# Side-chain substitutions in a minibinder against a Streptomyces STAS domain protein

The target is a STAS domain-containing protein from Streptomyces, and the sequence used here may be a single domain of it.

Target sequence: MRVSGDLDMHHADEVRSALLGAIAGAPPATEVIIDLTYSSFCDSSGLNALLTARQWAMESGHPLRLGAPSHQMLRLMEITDTVGLFAIGPVPQDREPEV

The site is largely helical. One side presents target H71, the positively charged R75, the hydrophobic I79, and T80, followed by D81 in a loop. The other presents the polar target residues S44, S45 and N48, together with the loop residues M9, F41 and D43.

The starting binder, 94 residues long: SKKQKEEEKEDQKIMRDNLKSLIETGDAEHASFILEKMAKFFEKQFKSGKMSKEAYQILEDQLYSAADKLPKSSPIYKVIRKAYKRFKNFLSNN

Folding the sequences together gives this model.
């Protein structure tokens, strides 16, 4: 799933709902990738949305990975001791989602 | 150093932006989680010499100002005030 725009207090609820929907719609046991390439800012509301998605994916049996988090996002995760909770890796270019 | 000063400025902006978000969200449990983690991180940064006393005091002042602007009835007033006291007491002991 691709996130565009800021992961902040103004968008966190929409992002959370979209992430939970993507996890619920994913084929069983498939990895869900949160593509952060086009998102440069995250605050505690955005982090909470990511943590909620992580918990839901884990309970639903889906591996979850963050793709291309910004330097600012990584620093926030380091400061809040949450970086170790996420798998981080490249965004698969051949896996562009489509509807 | 210039690298340390740049990192301190980034960290100060992160604290400022997160305090604004925590206040507007009003989730005391989330705020407590975030601020306790931040306190532990910056205590470690200060003790290891990676953060100056001046930069640490700026973070403390941000917490004070945020709490001072809140009504005592705010769901996160006590949480931010507790974090402020933790920063203040840590600096007094170190």
């Amino acid at each position: 799933m691709r996130v565009s725009g800021d992961l902040d207090m103004h968008h966190a609820d929409e992002v959370r709902s979209a992430l939970l929907g993507a996890i619920a719609g994913a084929p069983p046991a498939t990895e869900v990738i949160i593509d952060l390439t086009y998102s440069s800012f995250c605050d505690s509301s955005g982090l909470n949305a990511l943590l909620t998605a992580r918990q839901w994916a884990m309970e639903s049996g889906h591996p979850l990975r963050l793709g291309a988090p910004s330097h600012q996002m990584l620093r926030l995760m380091e400061i809040t001791d949450t970086v170790g909770l996420f798998a981080i890796g490249p965004v698969p270019q051949d896996r562009e989602p489509e509807v | 150093s210039k690298k340390q000063k740049e990192e301190e400025k980034e960290d100060q902006k992160i604290m400022r932006d997160n305090l604004k978000s925590l206040i507007e969200t009003g989730d005391a449990e989330h705020a407590s989680f975030i601020l306790e983690k931040m306190a532990k991180f910056f205590e470690k940064q200060f003790k290891s010499g990676k953060m100056s006393k001046e930069a640490y005091q700026i973070l403390e002042d941000q917490l004070y100002s945020a709490a001072d602007k809140l009504p005592k009835s705010s769901p996160i007033y006590k949480v931010i005030r507790k974090a402020y006291k933790r920063f203040k007491n840590f600096l007094s002991n170190n």

Binder helix 1 spans the site, with E7 and D11 forming salt bridges to target R75, I14 lying against target R75 and I79, and S21 hydrogen bonding to target S44 and S45. From helix 2, binder M38, F41 and F42 gather around target I79, while binder K37 pairs with target D81. Both chains have an F41, so the two need keeping apart.

All structures and binding effects described here are computed, and none has been measured. Each variant makes substitutions in the incumbent, the best binder design so far.

## Variant 1: I14→V, L22→K and F41→W

With I14→V, L22→K and F41→W, predicted affinity is much lower. In the incumbent, binder I14 and F41 both rest on target R75 and I79, and binder L22 touches target S44. Valine removes a carbon, lysine introduces a charge and tryptophan demands more room. Any of these could disturb the fit, but the variant cannot be placed reliably on the target, so its contacts are unknown.

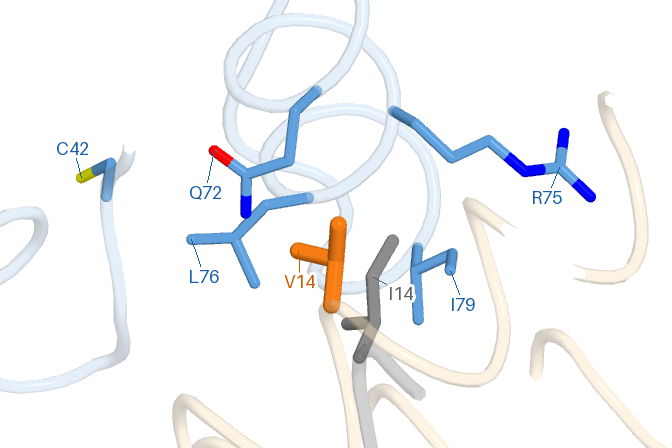
Binder I14→V is overlaid on the earlier design's pose, with the old side chain gray, the new one orange and target residues, including R75, L76 and I79, blue. Here and below, any dashes link polar atoms that lie close in one sampled model; the text follows the consensus of the predictions, so the two can differ.

## Variant 2: I34→L

I34→L leaves predicted affinity about the same. The binder's isoleucine in helix 2 sits against target T80, and leucine keeps that contact while also reaching target S44. The two side chains are hydrophobic isomers, and either shape apparently suits this spot. The added contact brings no clear benefit, and the incumbent stays.

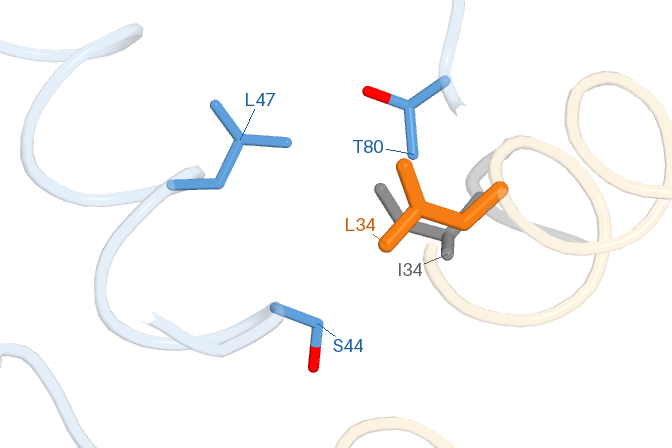
Binder I34→L is shown with target S44, L47 and T80.

## Variant 3: F41→M

Predicted affinity is lower with F41→M. The binder's phenylalanine spreads across target R75, E78 and I79, whereas methionine reaches only I79. The salt bridge from binder K37 to target D81 also disappears. Hydrophobic character alone seems insufficient here, probably because a slender, flexible chain cannot cover the surface that a flat ring does.

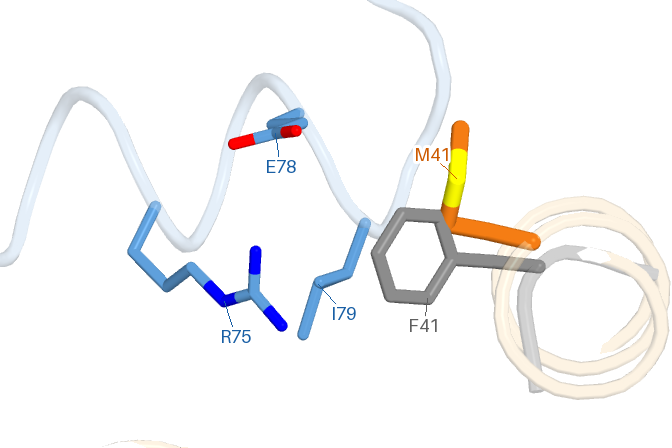
Binder F41→M appears beside target R75, E78 and I79.

## Variant 4: E10→Q, S21→L and E24→D

Combining E10→Q, S21→L and E24→D gives far lower predicted affinity, and no trustworthy model of the complex emerges. In the incumbent, binder E10 hydrogen bonds to target H71, binder S21 to target S44 and S45, and binder E24 touches target M9. Replacing serine's hydroxyl with a bulky hydrocarbon is the most drastic change, which makes it a plausible cause, although it is not tested alone.

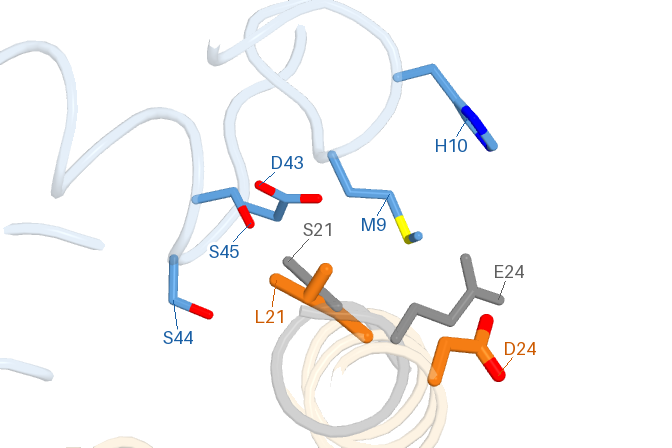
Binder S21→L and E24→D are drawn with target M9, H10, D43, S44 and S45.

## Variant 5: E7→R

The charge reversal E7→R makes little difference to predicted affinity. Binder E7 forms a salt bridge with target R75; arginine still lies against that residue but brings like charges together. The contacts do not explain why this is tolerated, though binder D11 may supply enough charge pairing. The substitution is not kept.

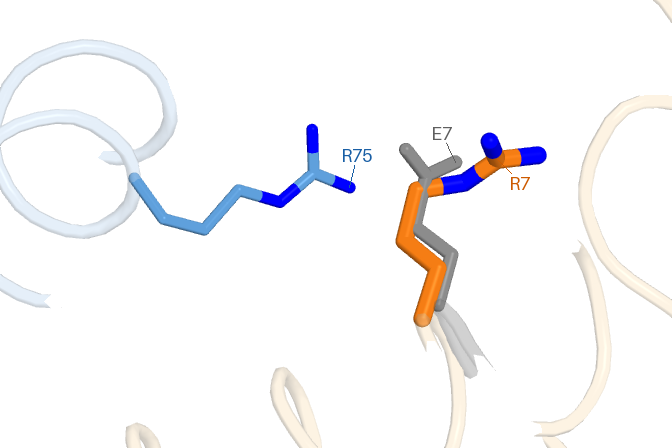
Binder E7→R is shown next to target R75.

## Variant 6: E24→A, F33→W and F42→L

Together, E24→A, F33→W and F42→L lower predicted affinity. Binder A24 still touches target M9, and binder L42 still touches target I79. Where binder F33 only grazes target T82, tryptophan settles against both L51 and T82. Elsewhere, however, binder K20 leaves target M9 and binder K37 loses its salt bridge to target D81. These losses, or the smaller side chains at positions 24 and 42, may outweigh whatever the larger ring adds.

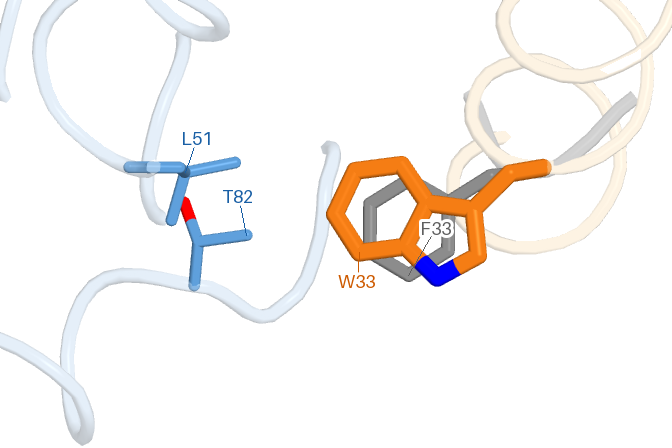
Binder F33→W appears with target L51 and T82.

## Variant 7: I14→V, I34→S and F41→L

Predicted affinity falls steeply with I14→V, I34→S and F41→L. The original binder residues cover the target stretch that includes R75, I79 and T80. All three replacements are smaller, and serine is also polar, so poorer hydrophobic packing is a reasonable inference. The modelled arrangement is too uncertain to confirm it.

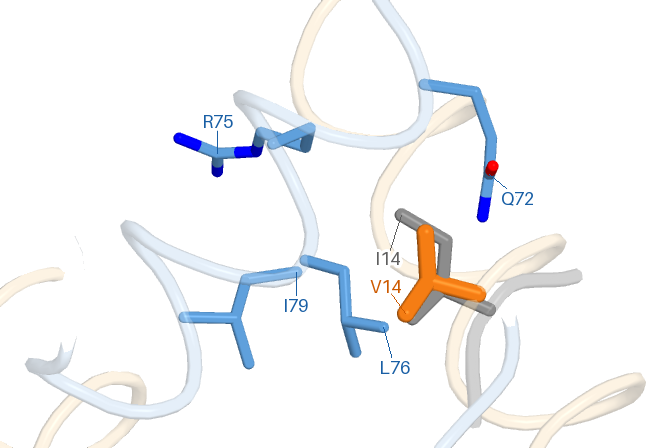
Binder I14→V is drawn with target Q72, R75, L76 and I79.

## Variant 8: F33→Y

After F33→Y, predicted affinity is essentially unchanged. Binder F33 only brushes target T82, and tyrosine finds no lasting contact. With little to lose at this peripheral position and no evident partner for the new hydroxyl, a neutral result makes sense. The incumbent keeps its phenylalanine.

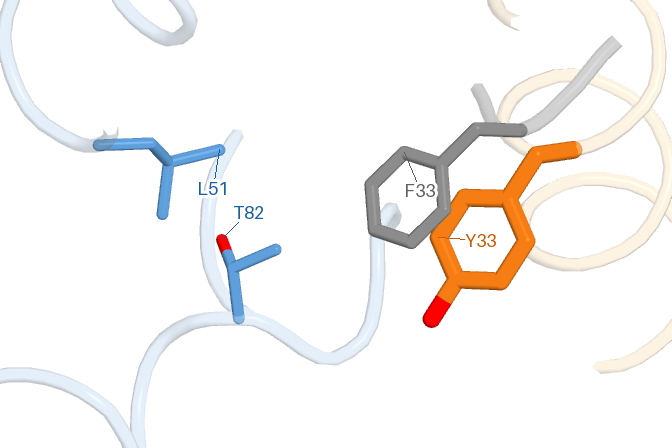
Binder F33→Y is shown with target L51 and T82.

## Variant 9: K13→R, D17→K and N18→H

The set K13→R, D17→K and N18→H has much lower predicted affinity. In the incumbent, binder D17 rests on target F41, which binder K13 scarcely reaches, and binder N18 hydrogen bonds to the backbone of target S44. The variant has no dependable placement. The reversed charge at position 17 or the bulkier ring at 18 could be responsible, but their effects cannot be separated.

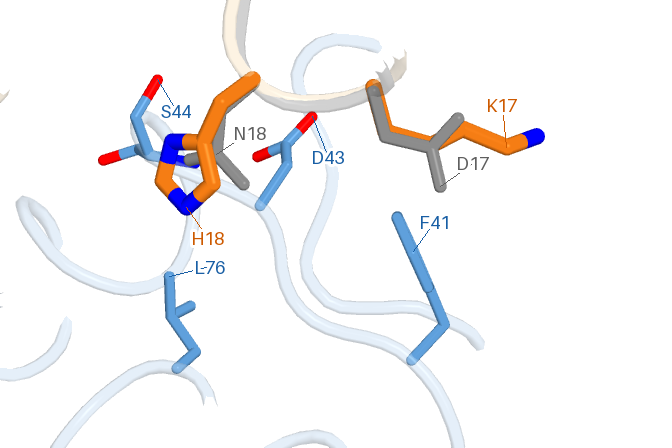
Binder N18→H and D17→K appear with target F41, D43, S44 and L76.

## Variant 10: E7→D, S21→Q and F33→L

With E7→D, S21→Q and F33→L, predicted affinity is lower. Binder D7 preserves the salt bridge to target R75, and binder L33 gives up only a marginal contact. Binder Q21 touches target M9 and D43 and still bonds to S45, but lacks serine's hydrogen bonds to target S44 and the S45 backbone. Glutamine may be too long to reproduce that close network.

Other contacts shift too, which blurs the cause. Binder E10 gains packing against target H71 and Q72, and binder I14 against target L76, while binder K20 parts from target M9 and binder K37 no longer pairs with target D81.

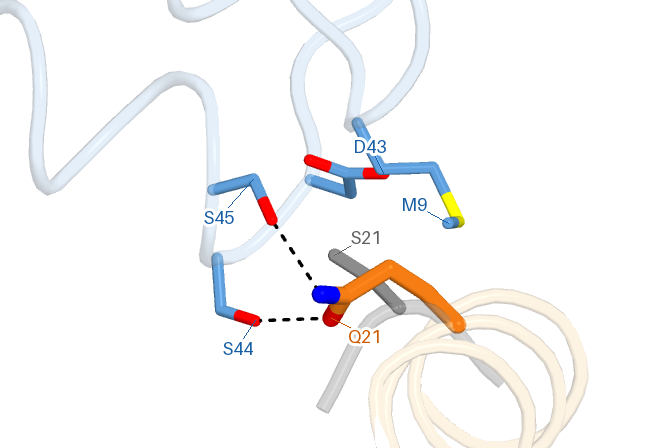
Binder S21→Q is drawn with target M9, D43, S44 and S45.

## Variant 11: E24→D

On its own, E24→D holds predicted affinity about level and is not adopted. The shorter acid touches target M9 just as binder E24 does. This suggests that the large drop in variant 4 owes more to the substitutions at binder positions 10 or 21.

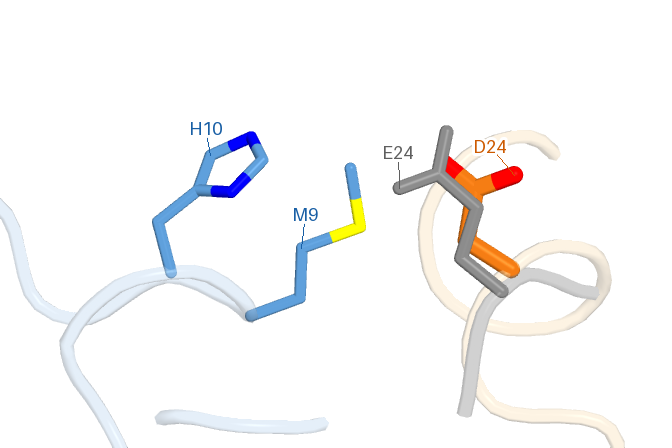
Binder E24→D is shown beside target M9 and H10.

## Variant 12: E10→N, S21→L and Q45→F

Far lower predicted affinity follows E10→N, S21→L and Q45→F. Binder E10 and S21 normally hydrogen bond to the target, while binder Q45 lies just within reach of target R75. The new contacts cannot be read with confidence. Both variants containing S21→L fare very poorly, which strengthens the suspicion that leucine does not suit the polar patch around target S44, without proving it.

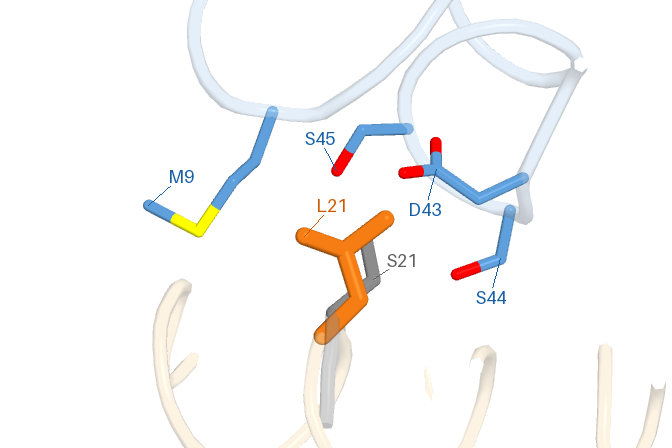
Binder S21→L appears with target M9, D43, S44 and S45.

## Variant 13: F41→L

F41→L alone makes predicted affinity much lower. The binder loses the ring that spans target R75, E78 and I79, and no reliable bound arrangement remains. This substitution would be enough to account for variant 7. Leucine also fares worse than methionine, perhaps because a short, branched chain adapts less readily to the surface the ring covers.

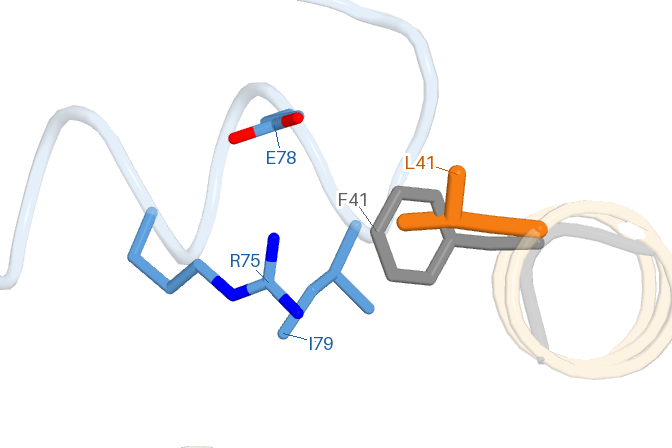
Binder F41→L is drawn with target R75, E78 and I79.

## Variant 14: I34→V, F41→L and F42→A

Predicted affinity is far lower with I34→V, F41→L and F42→A. These trim the binder side chains that cover target I79 and T80, and the resulting complex is too uncertain to interpret. Since F41→L causes a large drop by itself, the variant says little about the other two substitutions.

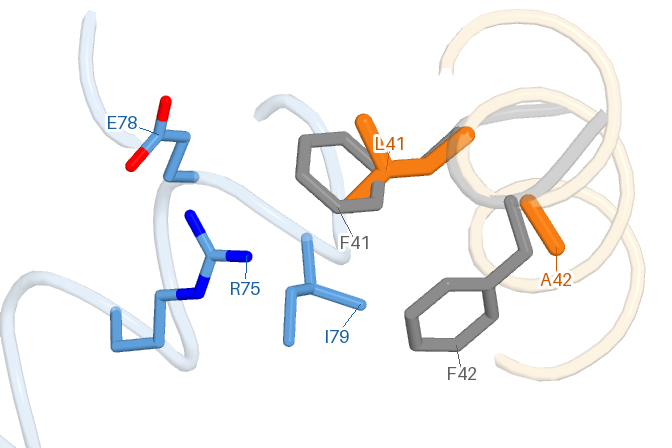
Binder F41→L and F42→A are overlaid on the earlier design's pose, with target R75, E78 and I79.

## Variant 15: E10→R, K20→M and L22→A

E10→R, K20→M and L22→A bring predicted affinity down. Binder M20 maintains lysine's contact with target M9, but neither binder R10 nor A22 engages the target steadily. Position 10 thus loses its hydrogen bond to target H71 and its packing on R75, and position 22 loses target S44. Arginine may be repelled by target R75 and alanine may be too short; either could contribute.

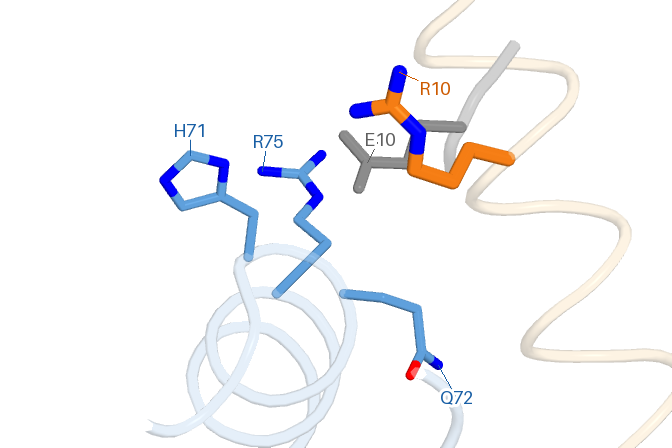
Binder E10→R is shown with target H71, Q72 and R75.

## Variant 16: E7→M, I14→N and E24→K

The variant carrying E7→M, I14→N and E24→K has lower predicted affinity. Binder M7 touches target R75 without a salt bridge. Binder N14 trades packing on target R75 and I79 for a hydrogen bond to Q72, and binder K24 stays on target M9 while adding a bond to its backbone. Because position 7 tolerates even a charge reversal, the lost hydrophobic packing at 14 is the likelier cause.

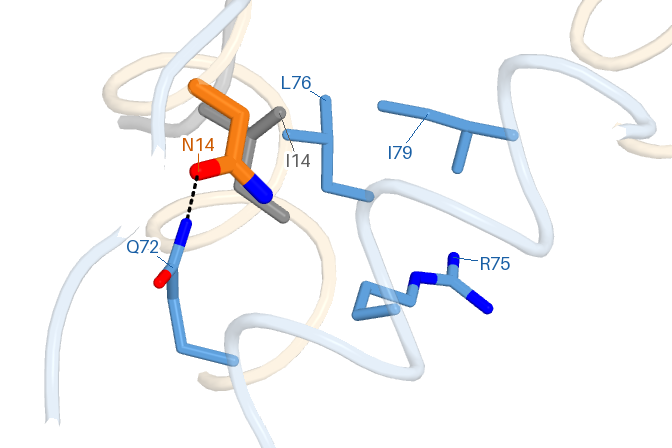
Binder I14→N appears with target Q72, R75, L76 and I79.

## Variant 17: E10→L, N18→H and K20→I

Predicted affinity drops with E10→L, N18→H and K20→I. Binder L10 lies against target H71, Q72 and R75 but cannot make glutamate's hydrogen bond. Binder H18 touches target S44 without bonding to its backbone, and binder I20 falls away from target M9. A new hydrogen bond from binder E7 to target H71 and packing of binder I14 on target L76 apparently do not compensate. The starting design remains the incumbent.

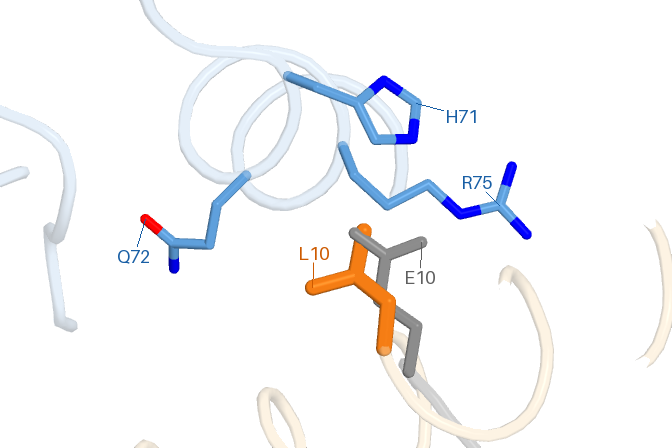
Binder E10→L is drawn with target H71, Q72 and R75.

## Variant 18: N18→A, E24→Y and Q45→D

With N18→A, E24→Y and Q45→D, predicted affinity is higher, and all three pass into the new incumbent. Binder A18 gives up asparagine's contacts with target S44 but hydrogen bonds to it through its own backbone. Binder Y24 extends the contact with target M9 to H10, and binder D45 turns a glancing approach to target R75 into a salt bridge. Binder I14 also gains target L76, and binder S21 gains target M9.

Each change has a plausible benefit: alanine may let helix 1 settle closer, tyrosine offers the loop a broad surface, and aspartate complements arginine's charge. None is isolated, so the gain belongs to the set.

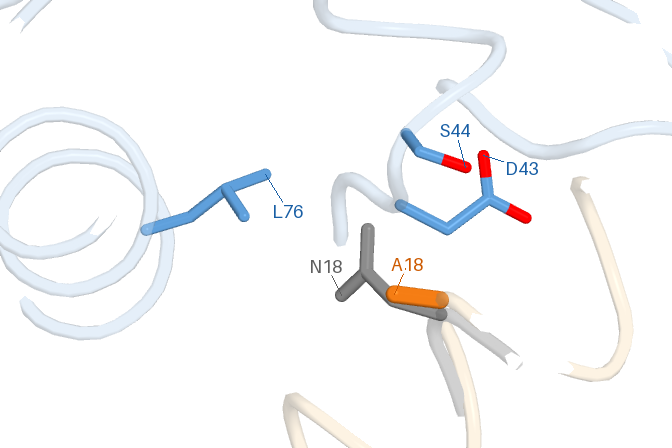
Binder N18→A is shown with target D43, S44 and L76.

## Variant 19: H30→F

H30→F raises predicted affinity above that of the new incumbent and is kept. Binder H30, in helix 2, hydrogen bonds to the backbone of target S44 and rests on N48. Phenylalanine forgoes the bond and lies against both residues. A hydrogen bond at an interface must repay the cost of removing water from its partners, so a well-fitted nonpolar ring may be worth more here.

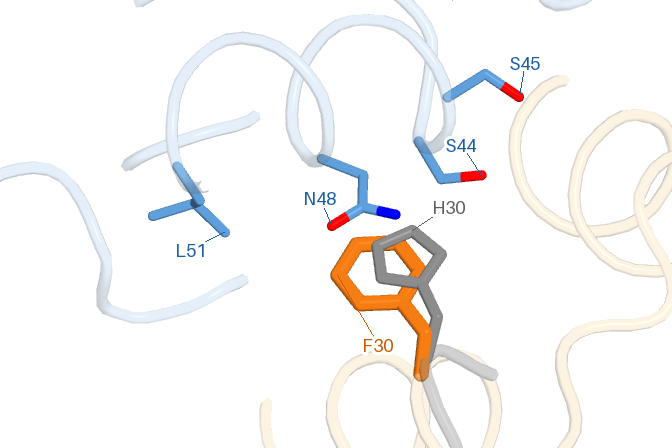
Binder H30→F appears with target S44, S45, N48 and L51.

## The final design

Variant 19 is the best design overall. It carries N18→A, E24→Y, H30→F and Q45→D, its interface is modelled with confidence, and its predicted affinity is much higher than that of the starting binder.

Final sequence: SKKQKEEEKEDQKIMRDALKSLIYTGDAEFASFILEKMAKFFEKDFKSGKMSKEAYQILEDQLYSAADKLPKSSPIYKVIRKAYKRFKNFLSNN

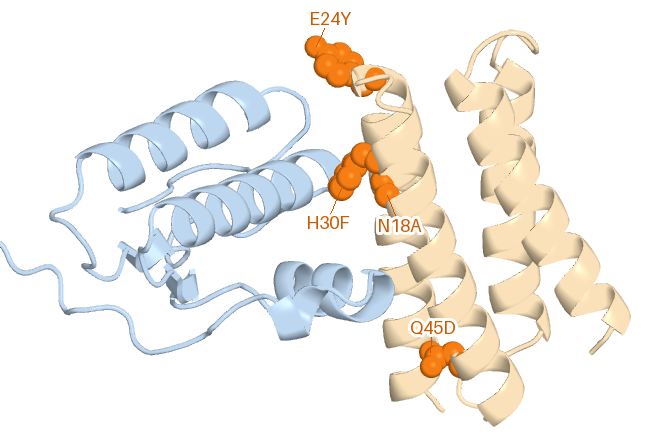
The whole final complex shows the target in pale blue and the binder in pale orange, with side chains that differ from the start as orange spheres.

## What this target wants from a binder

The predictions favor hydrophobic cover over target I79 and its neighbours. The clearest requirement is phenylalanine at binder position 41, supported by binder I14, M38 and F42, with isoleucine or leucine at 34. Acidic binder residues surround target R75 at positions 7, 10, 11 and 45, although the charge at 7 is dispensable. Binder K37 pairs with target D81, a bridge missing from several poorer variants.

Around target S44, the favored combination is small side chains on helix 1, alanine at 18 and a hydrogen-bonding serine at 21, alongside binder L22 and a phenylalanine at 30. Tyrosine at binder position 24 covers target M9 and H10, while position 33 appears peripheral.

The predictions argue most directly against leucine or methionine at binder position 41. Less certainly, since the evidence comes from combined substitutions, they disfavor larger residues at binder positions 18 and 21, a smaller or polar residue at 14, and loss of the glutamate at 10.